The target is a response regulatory domain-containing protein, and the sequence shown may be a single domain of it.

Target sequence: MTFPTATKSAAALESIMYVEDDLDIQSIATMALESIGGFSVTLCSSGREALQAIENGIQPDLILLDVMMPNMDGPTTLAALRKLPQTATTPTIFMTAKAQPHEIAHFKVLGALDVIAKPFDPMLLAQQIRQVWEQKP

Starting minibinder, 78 residues: SALERYLVRRAKKILNIFFRFAGKKEDPEEFFDLVFSLMKELVKKQLGPDGDPEIYDNVVEAVREYIEYLKRELAKLQ

Predicted starting complex, target first:
């Protein structure tokens, strides 16, 4: 009989890239993720900013990505990020008001790990993300 | 001041987002206490390290007053 060493997740979740264009939602979610969740947050106001941050060497453990953004929406942003070697496999969660089962399934086909429905409860956001992270394949 | 008024207006918008969830909480008083703590952190961050402490105090007082208003609005929904 072997005594298992306490299993740690394959990687710790410490850094999140959060992509959101609304300044008020940015502020509340970032505060919740930092203050309640203890995460290190890289905040991007657009898909273009997210791509630039990756090209500048930011290496997030997880990407939290709003679906509805002007000019470059979440799915388009994710497709672009997956073309970069640095983020080709980075776990990504979409945030969306469109959270019917068929819509969630579609976002997962696009490569998202999961979906968080909007409006989200700022007090539960960090817990939701940790649950998704801990249940990832 | 214009900065003060801007920060109060923005804080109220954010508090209205939190308010959407107040009625779902088992302990609304605990919820509003946590919200107030987060809002103070937010105001401090918005003003930055060189921010005027008098503006901070005034905005935080306005936040506190608006949270009391929201508590009264929550009570009406019962």
């Amino acid at each position: 009989m072997t005594f298992p060493t306490a299993t740690k997740s394959a990687a710790a979740l410490e850094s999140i890239m959060y992509v959101e264009d609304d300044l008020d939602i940015q502020s509340i979610a970032t505060m919740a993720l930092e203050s309640i969740g203890g995460f290190s947050v890289t905040l991007c106001s657009s898909g273009r900013e997210a791509l630039q941050a990756i090209e500048n060497g930011i290496q997030p453990d997880l990407i939290l990505l709003d679906v509805m953004m002007p000019n470059m929406d979440g799915p388009t942003t994710l497709a672009a990020l997956r073309k970069l070697p640095q983020t080709a496999t980075t776990p990504t969660i979409f945030m969306t008001a469109k959270a019917q089962p068929h819509e969630i399934a579609h976002f997962k086909v696009l490569g998202a790990l999961d979906v968080i429905a909007k409006p989200f409860d700022p007090m539960l956001l960090a817990q939701q993300i940790r649950q998704v992270w801990e249940q990832k394949p | 001041s214009a900065l003060e008024r801007y920060l109060v207006r923005r804080a109220k918008k954010i508090l209205n987002i939190f308010f959407r969830f107040a009625g779902k909480k088992e302990d609304p008083e605990e919820f509003f206490d946590l919200v107030f703590s987060l809002m103070k952190e937010l105001v401090k961050k918005q003003l930055g390290p060189d921010g005027d402490p008098e503006i901070y105090d005034n905005v935080v007082e306005a936040v506190r007053e608006y949270i009391e208003y929201l508590k009264r609005e929550l009570a009406k929904l019962q």

The site joins a helical stretch of the target, L23 to I36, with a loop, P119 to M123. Nonpolar I28, M31, P122 and M123 share this surface with acidic D24, E34 and D121. The binder meets it mainly through helices 1 and 2.

All structures and binding effects here are predicted, not measured, and could be mistaken. Each design is made from, and compared with, the best one so far, called the parent sequence.

## Design 1: K13R/F18D

On binder helix 1, K13 forms a salt bridge with target D24, and F18 rests against target P122 and M123. Versus the parent sequence, K13R/F18D is predicted to bind more weakly. It cannot be placed reliably on the target. Putting aspartate against a nonpolar patch is a plausible cause, but the substitutions are not separated.

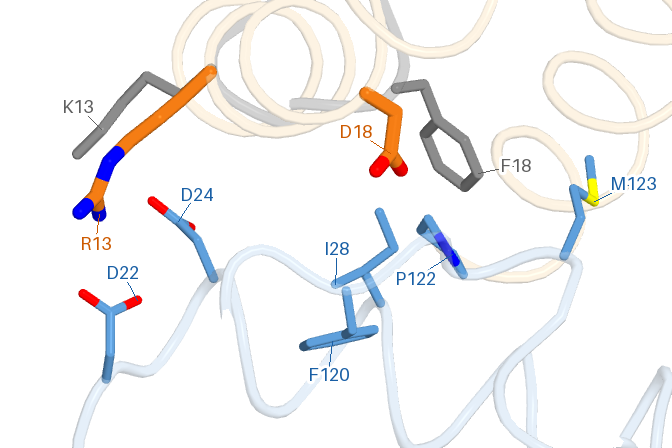
F18D and K13R laid onto the earlier design's pose, with old side chains gray, new ones orange and target residues, including D24, P122 and M123, blue. Dashes in these pictures mark polar contacts in a single prediction; only those that persist from model to model count as bonds in the text.

## Design 2: I14E

Binder I14, on helix 1, lies against target I28. With I14E, predicted affinity is diminished. No dependable pose emerges, so the likely reason rests on general chemistry: a carboxylate is costly to bury beside isoleucine.

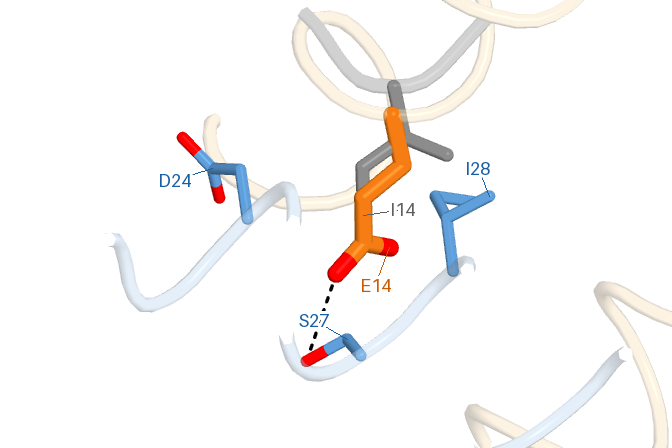
I14E with target D24, S27 and I28.

## Design 3: I17Y/L34I

Binder I17 on helix 1 touches target I28, while L34 on helix 2 touches target M123. I17Y/L34I is modelled as a far better binder and becomes the parent sequence.

Y17 spans target I25, I28, P119 and P122 and hydrogen-bonds to the F120 backbone. Binder I34 stays on target M123, binder L38 leaves it, and binder R20 gains target P119. Tyrosine seems well suited to bridging the target's helix and loop, though this pair alone cannot assign the credit.

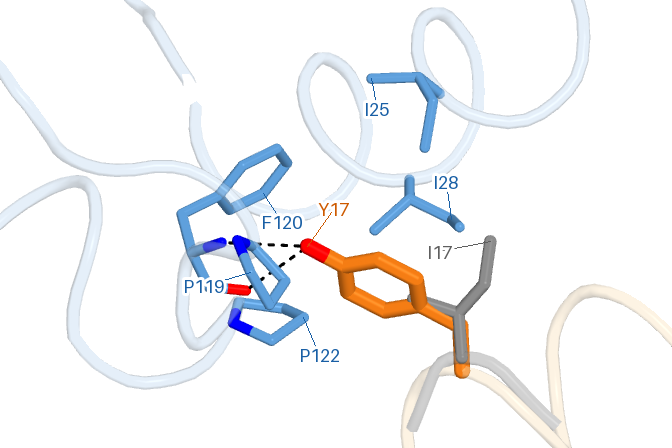
I17Y with target I25, I28, P119, F120 and P122.

## Design 4: K13N

Here binder K13, the salt-bridge partner of target D24, changes alone. K13N is predicted to enhance affinity greatly and is carried forward. N13 hydrogen-bonds to D24, and binder L42 gains contact with target S27. A short amide may fit this spacing with less loss of freedom than a long lysine, enough to outweigh the missing charge.

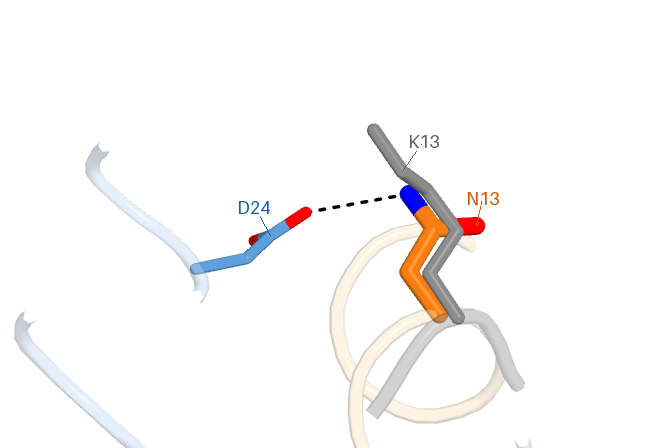
K13N with target D24.

## Design 5: F21I

Binder F21, on helix 1, covers the target loop from P119 through P122. Against the parent sequence, F21I is expected to bind far more weakly. I21 reaches only P119 and D121. Despite some new packing elsewhere, binder Y17 loses target I28, P122 and its hydrogen bond to F120. The phenyl ring probably both covers the loop and helps seat the tyrosine.

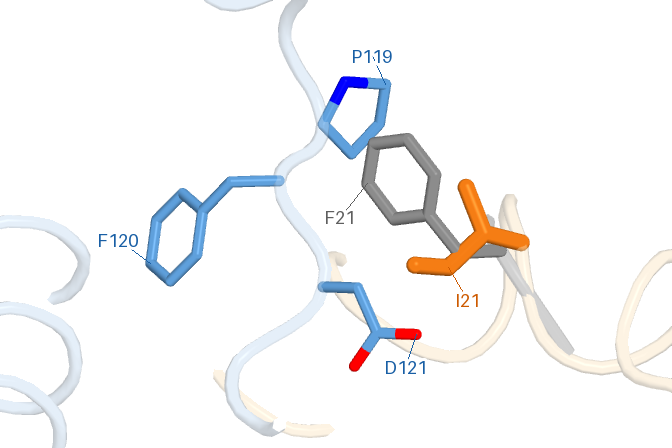
F21I with target P119, F120 and D121, the old binder laid onto the new pose.

## Design 6: F21Y/L42D

Binder F21 lies along the target loop, and L42 on helix 2 meets target S27 and M31. For F21Y/L42D, computed affinity is sharply diminished.

Y21 hydrogen-bonds to the target's F120 backbone but leaves P119, and D42 keeps only M31. Binder R10 and N13 lose their polar links to target D24, and R10 its bond to the L23 backbone. Either the added hydroxyl or a charge beside methionine could be shifting the binder.

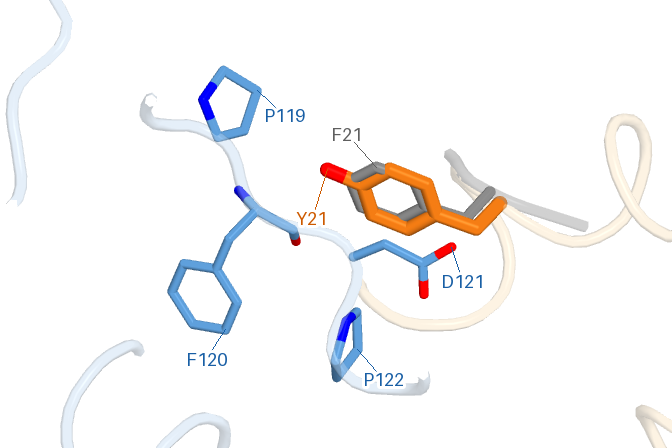
F21Y with target P119, F120, D121 and P122.

## Design 7: I34L

Binder I34, against target M123, returns to leucine. I34L brings essentially no change in predicted binding, and the parent sequence keeps I34. Leucine touches M123 too, so either isomer appears to serve. This points to I17Y as the source of the gain in design 3.

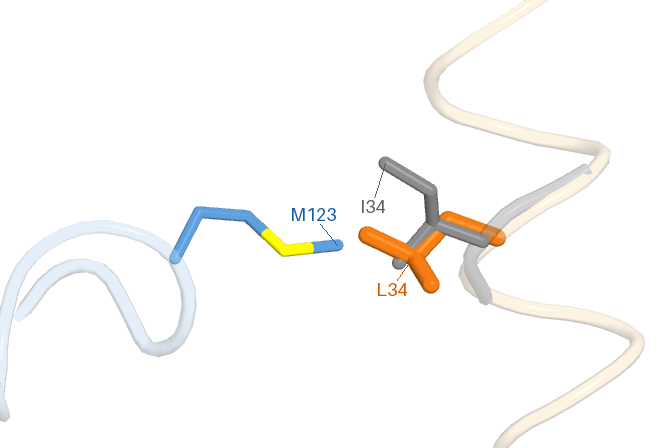
I34L with target M123.

## Design 8: Y17L/F18M

Binder Y17 bridges the target's helix and loop, while F18 now contacts target I28, M31, P122 and M123. In the modelled complex, Y17L/F18M is a strongly affinity-reducing change. L17 only grazes target I25, M18 keeps just I28 and P122, and binder F21 loses P122. Aliphatic side chains apparently cannot fill the space of these rings, though each substitution's share is unknown.

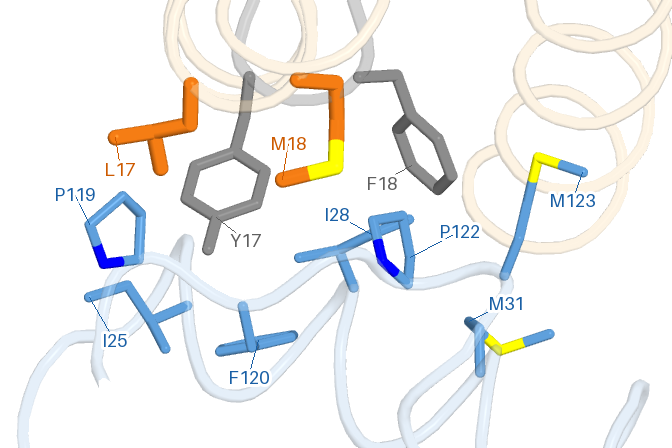
Y17L and F18M with target residues including I25, I28, M31 and P122.

## Design 9: R10L/F21M

Binder R10, on helix 1, pairs with target D24 and hydrogen-bonds to S27 and the L23 backbone; binder F21 covers the target loop. The R10L/F21M variant is predicted to bind much more weakly than the parent sequence.

L10 merely leans on D24, and M21 misses target P122. Binder Y17 loses the same contacts as with F21I, again suggesting that it depends on a neighbouring ring. Losing arginine's polar network may add to the cost.

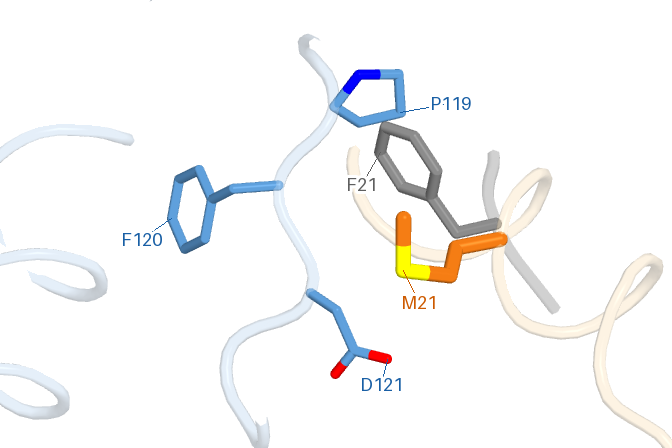
F21M with target P119, F120 and D121, the old binder laid onto the new pose.

## Design 10: I14D

In the parent sequence, binder I14 sits against target D24 and I28. With I14D, predicted affinity falls steeply. D14 still touches I28, but binder N13 loses its hydrogen bond to D24. Repulsion between the acids and poor solvation beside I28 are likely reasons, and both would also fit I14E.

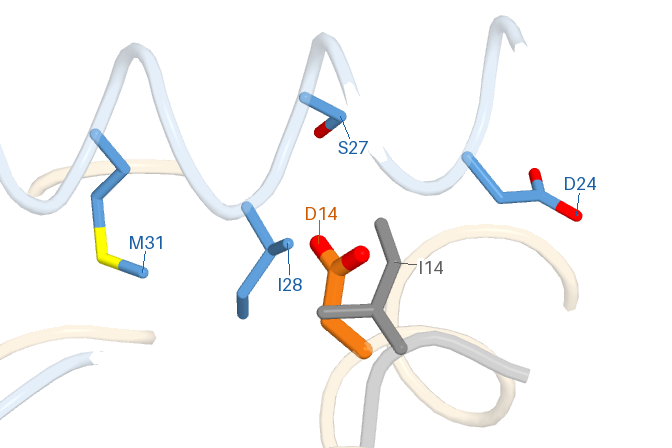
I14D with target D24, S27, I28 and M31.

## Design 11: F18I/K45Q

Binder F18 occupies the site's nonpolar middle, and K45 on helix 2 forms a salt bridge with target E34. F18I/K45Q is computed to be a far worse binder.

I18 keeps target I28 and P122 but loses M31 and M123, and binder Y17 and F21 both slip off P122. Q45 trades the salt bridge for contact with M31. Looser central packing and the lost charge pair could each contribute.

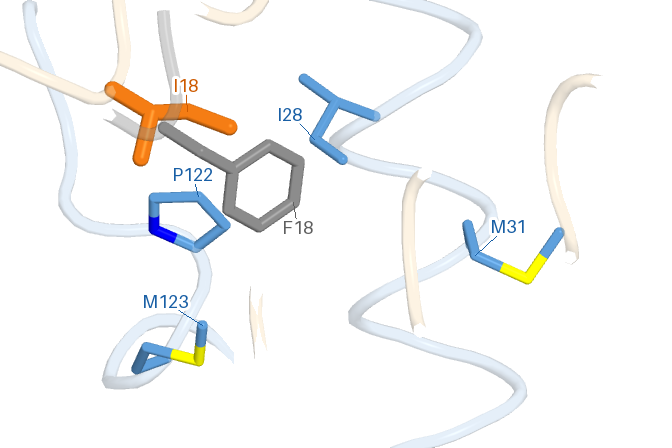
F18I with target I28, M31, P122 and M123.

## Design 12: I14Y/E41S

Binder I14 contacts target D24 and I28, while E41 on helix 2 hydrogen-bonds to target S35. I14Y/E41S is predicted to reduce affinity greatly.

Y14 adds a hydrogen bond to target S27, but binder F18 loses I28, binder L42 loses S27, and S41 makes no lasting contact. The larger ring may crowd its neighbours, although its effect is not separated from that of E41S.

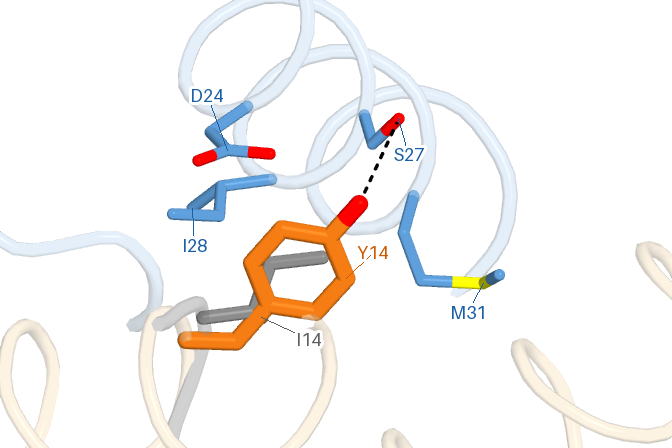
I14Y with target D24, S27, I28 and M31.

## Design 13: V35L

Binder V35, on helix 2, only brushes target M123. Versus the parent sequence, V35L is expected to bind far more weakly. L35 is just as marginal at the interface, so the contacts do not explain the loss.

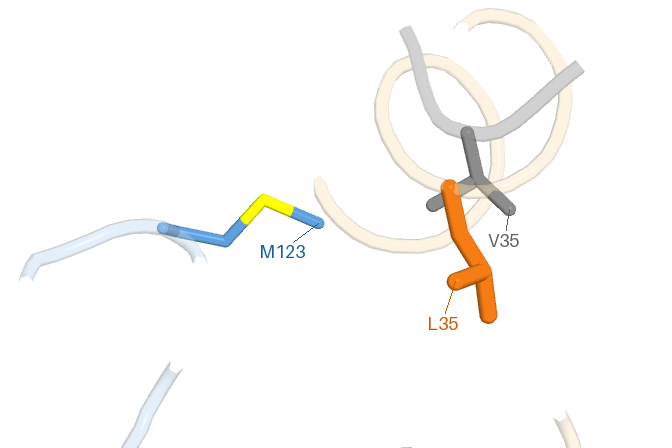
V35L with target M123.

## Design 14: L38M/E41D

On binder helix 2, L38 touches target M31 and E41 bonds to target S35. With L38M/E41D, predicted affinity is roughly retained, and the parent sequence stands. M38 extends across target M31, S35 and I36, while D41 has no stable partner and binder F18 loses target M123. The gains and losses may cancel.

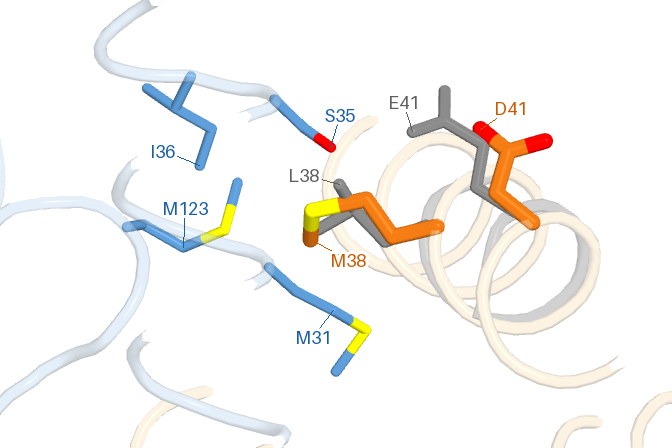
L38M and E41D with target M31, S35, I36 and M123.

## Design 15: N13H/R20S

On binder helix 1, N13 hydrogen-bonds to target D24 and R20 rests on target P119. N13H/R20S is modelled as a much worse binder. H13 scarcely meets D24, and S20 holds no persistent contact. Histidine may lack the geometry for asparagine's hydrogen bond, but the shortening at position 20 could also matter.

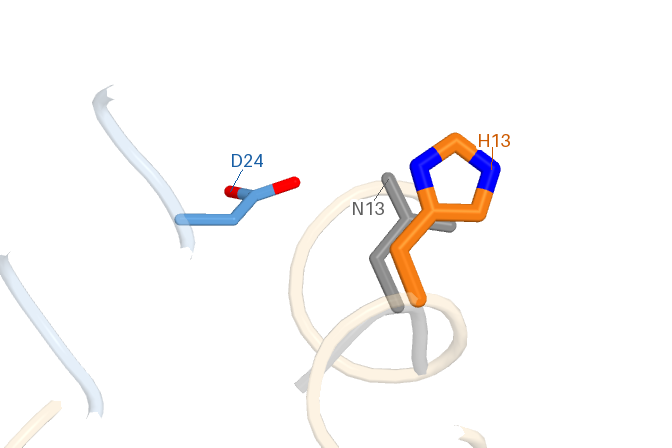
N13H with target D24.

## Design 16: K25Q/L42W

K25, in a binder loop, forms a salt bridge with target D121, and binder L42 touches target S27 and M31. K25Q/L42W is predicted to be an affinity-enhancing change and gives the new parent sequence.

W42 lies on M31 and hydrogen-bonds to S27, while Q25 only skims target D121 and M123. Binder I14 gains M31, and binder F18 loses M123. An indole offers both a broad face and a donor NH, which may suit this mixed patch, but neither substitution is tested alone.

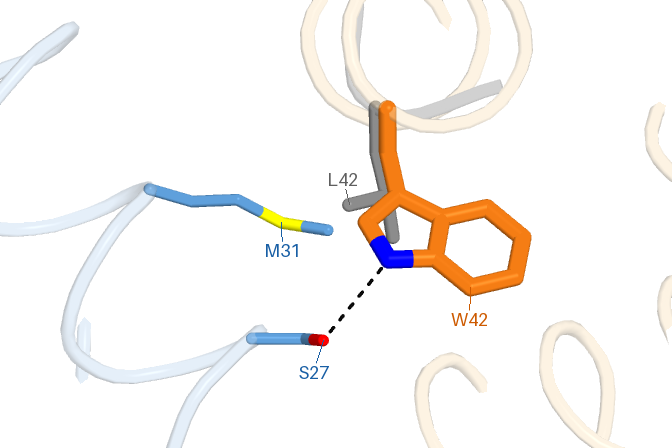
L42W with target S27 and M31.

## Design 17: R20M

Binder R20 leans on target P119. R20M and the parent sequence are predicted to bind about equally, so arginine stays. M20 makes only glancing contact with P119, suggesting that neither the charge nor close packing is essential here.

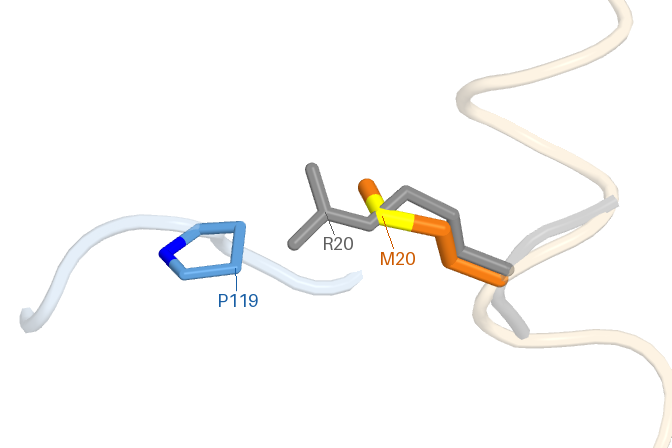
R20M with target P119.

## Design 18: Y6D/Y17M

Binder Y6, on helix 1, lightly touches target L23, and binder Y17 links the target's helix and loop. For Y6D/Y17M, computed affinity is greatly diminished.

M17 keeps target I25 and I28 but loses the loop. D6 has no consistent contact, and binder R10 loses its packing against L23 and its bond to target S27. As in design 8, removing Y17 is a likely cause, though the accompanying substitution may contribute.

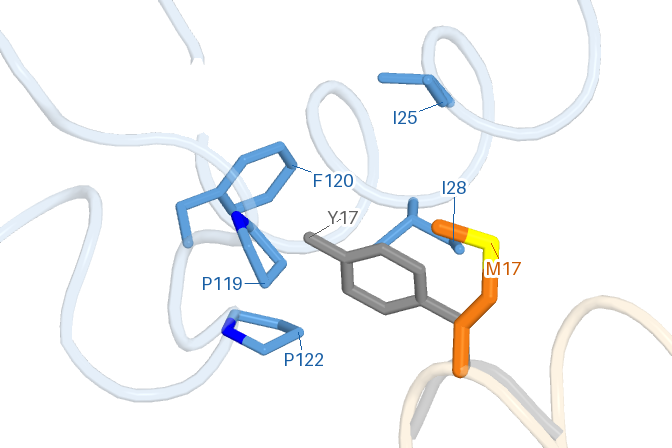
Y17M with target I25, I28, P119, F120 and P122.

## The resulting binder

Design 16 ranks best overall. It carries K13N/I17Y/K25Q/L34I/L42W, has a confidently modelled interface and is predicted to bind far better than the start.

Final sequence: SALERYLVRRAKNILNYFFRFAGKQEDPEEFFDIVFSLMKEWVKKQLGPDGDPEIYDNVVEAVREYIEYLKRELAKLQ

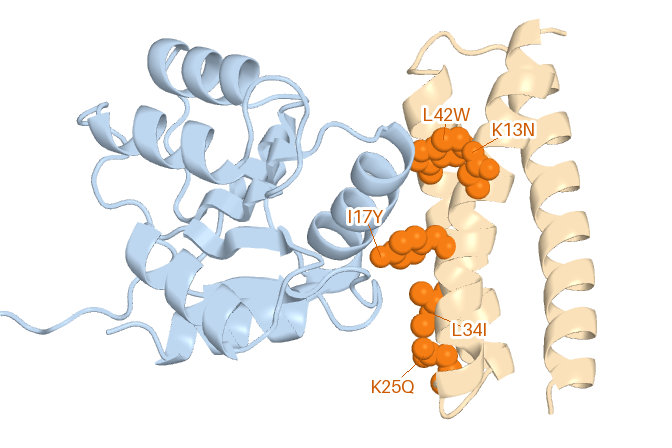
The whole final complex, with the target pale blue, the binder pale orange and side chains that differ from the start as orange spheres.

## What this target wants

The predictions favor an aromatic cluster on binder helix 1: Y17 to join the target's helix to the F120 backbone, F18 over target I28, M31 and P122, and F21 along the target loop. Around target D24, they favor arginine at binder position 10 and a short amide at 13, with nonpolar isoleucine at 14 against target I28. The evidence for R10 and F18 comes only from paired substitutions.

On helix 2, the favored binder covers target M123 with F31 and either isoleucine or leucine at 34, and target M31 with L38, M39 and W42, the last introduced together with Q25. Binder E41 and K45 add polar links to target S35 and E34. R20M and the L38M/E41D pair appear tolerated.

The predictions argue against acids at binder position 14, aliphatic replacements in the aromatic cluster and leucine at 35. They also caution against judging a substitution by its own contacts: the designs carrying Y14 and Y21 each gain a hydrogen bond, yet lose interactions elsewhere and are expected to bind far more weakly.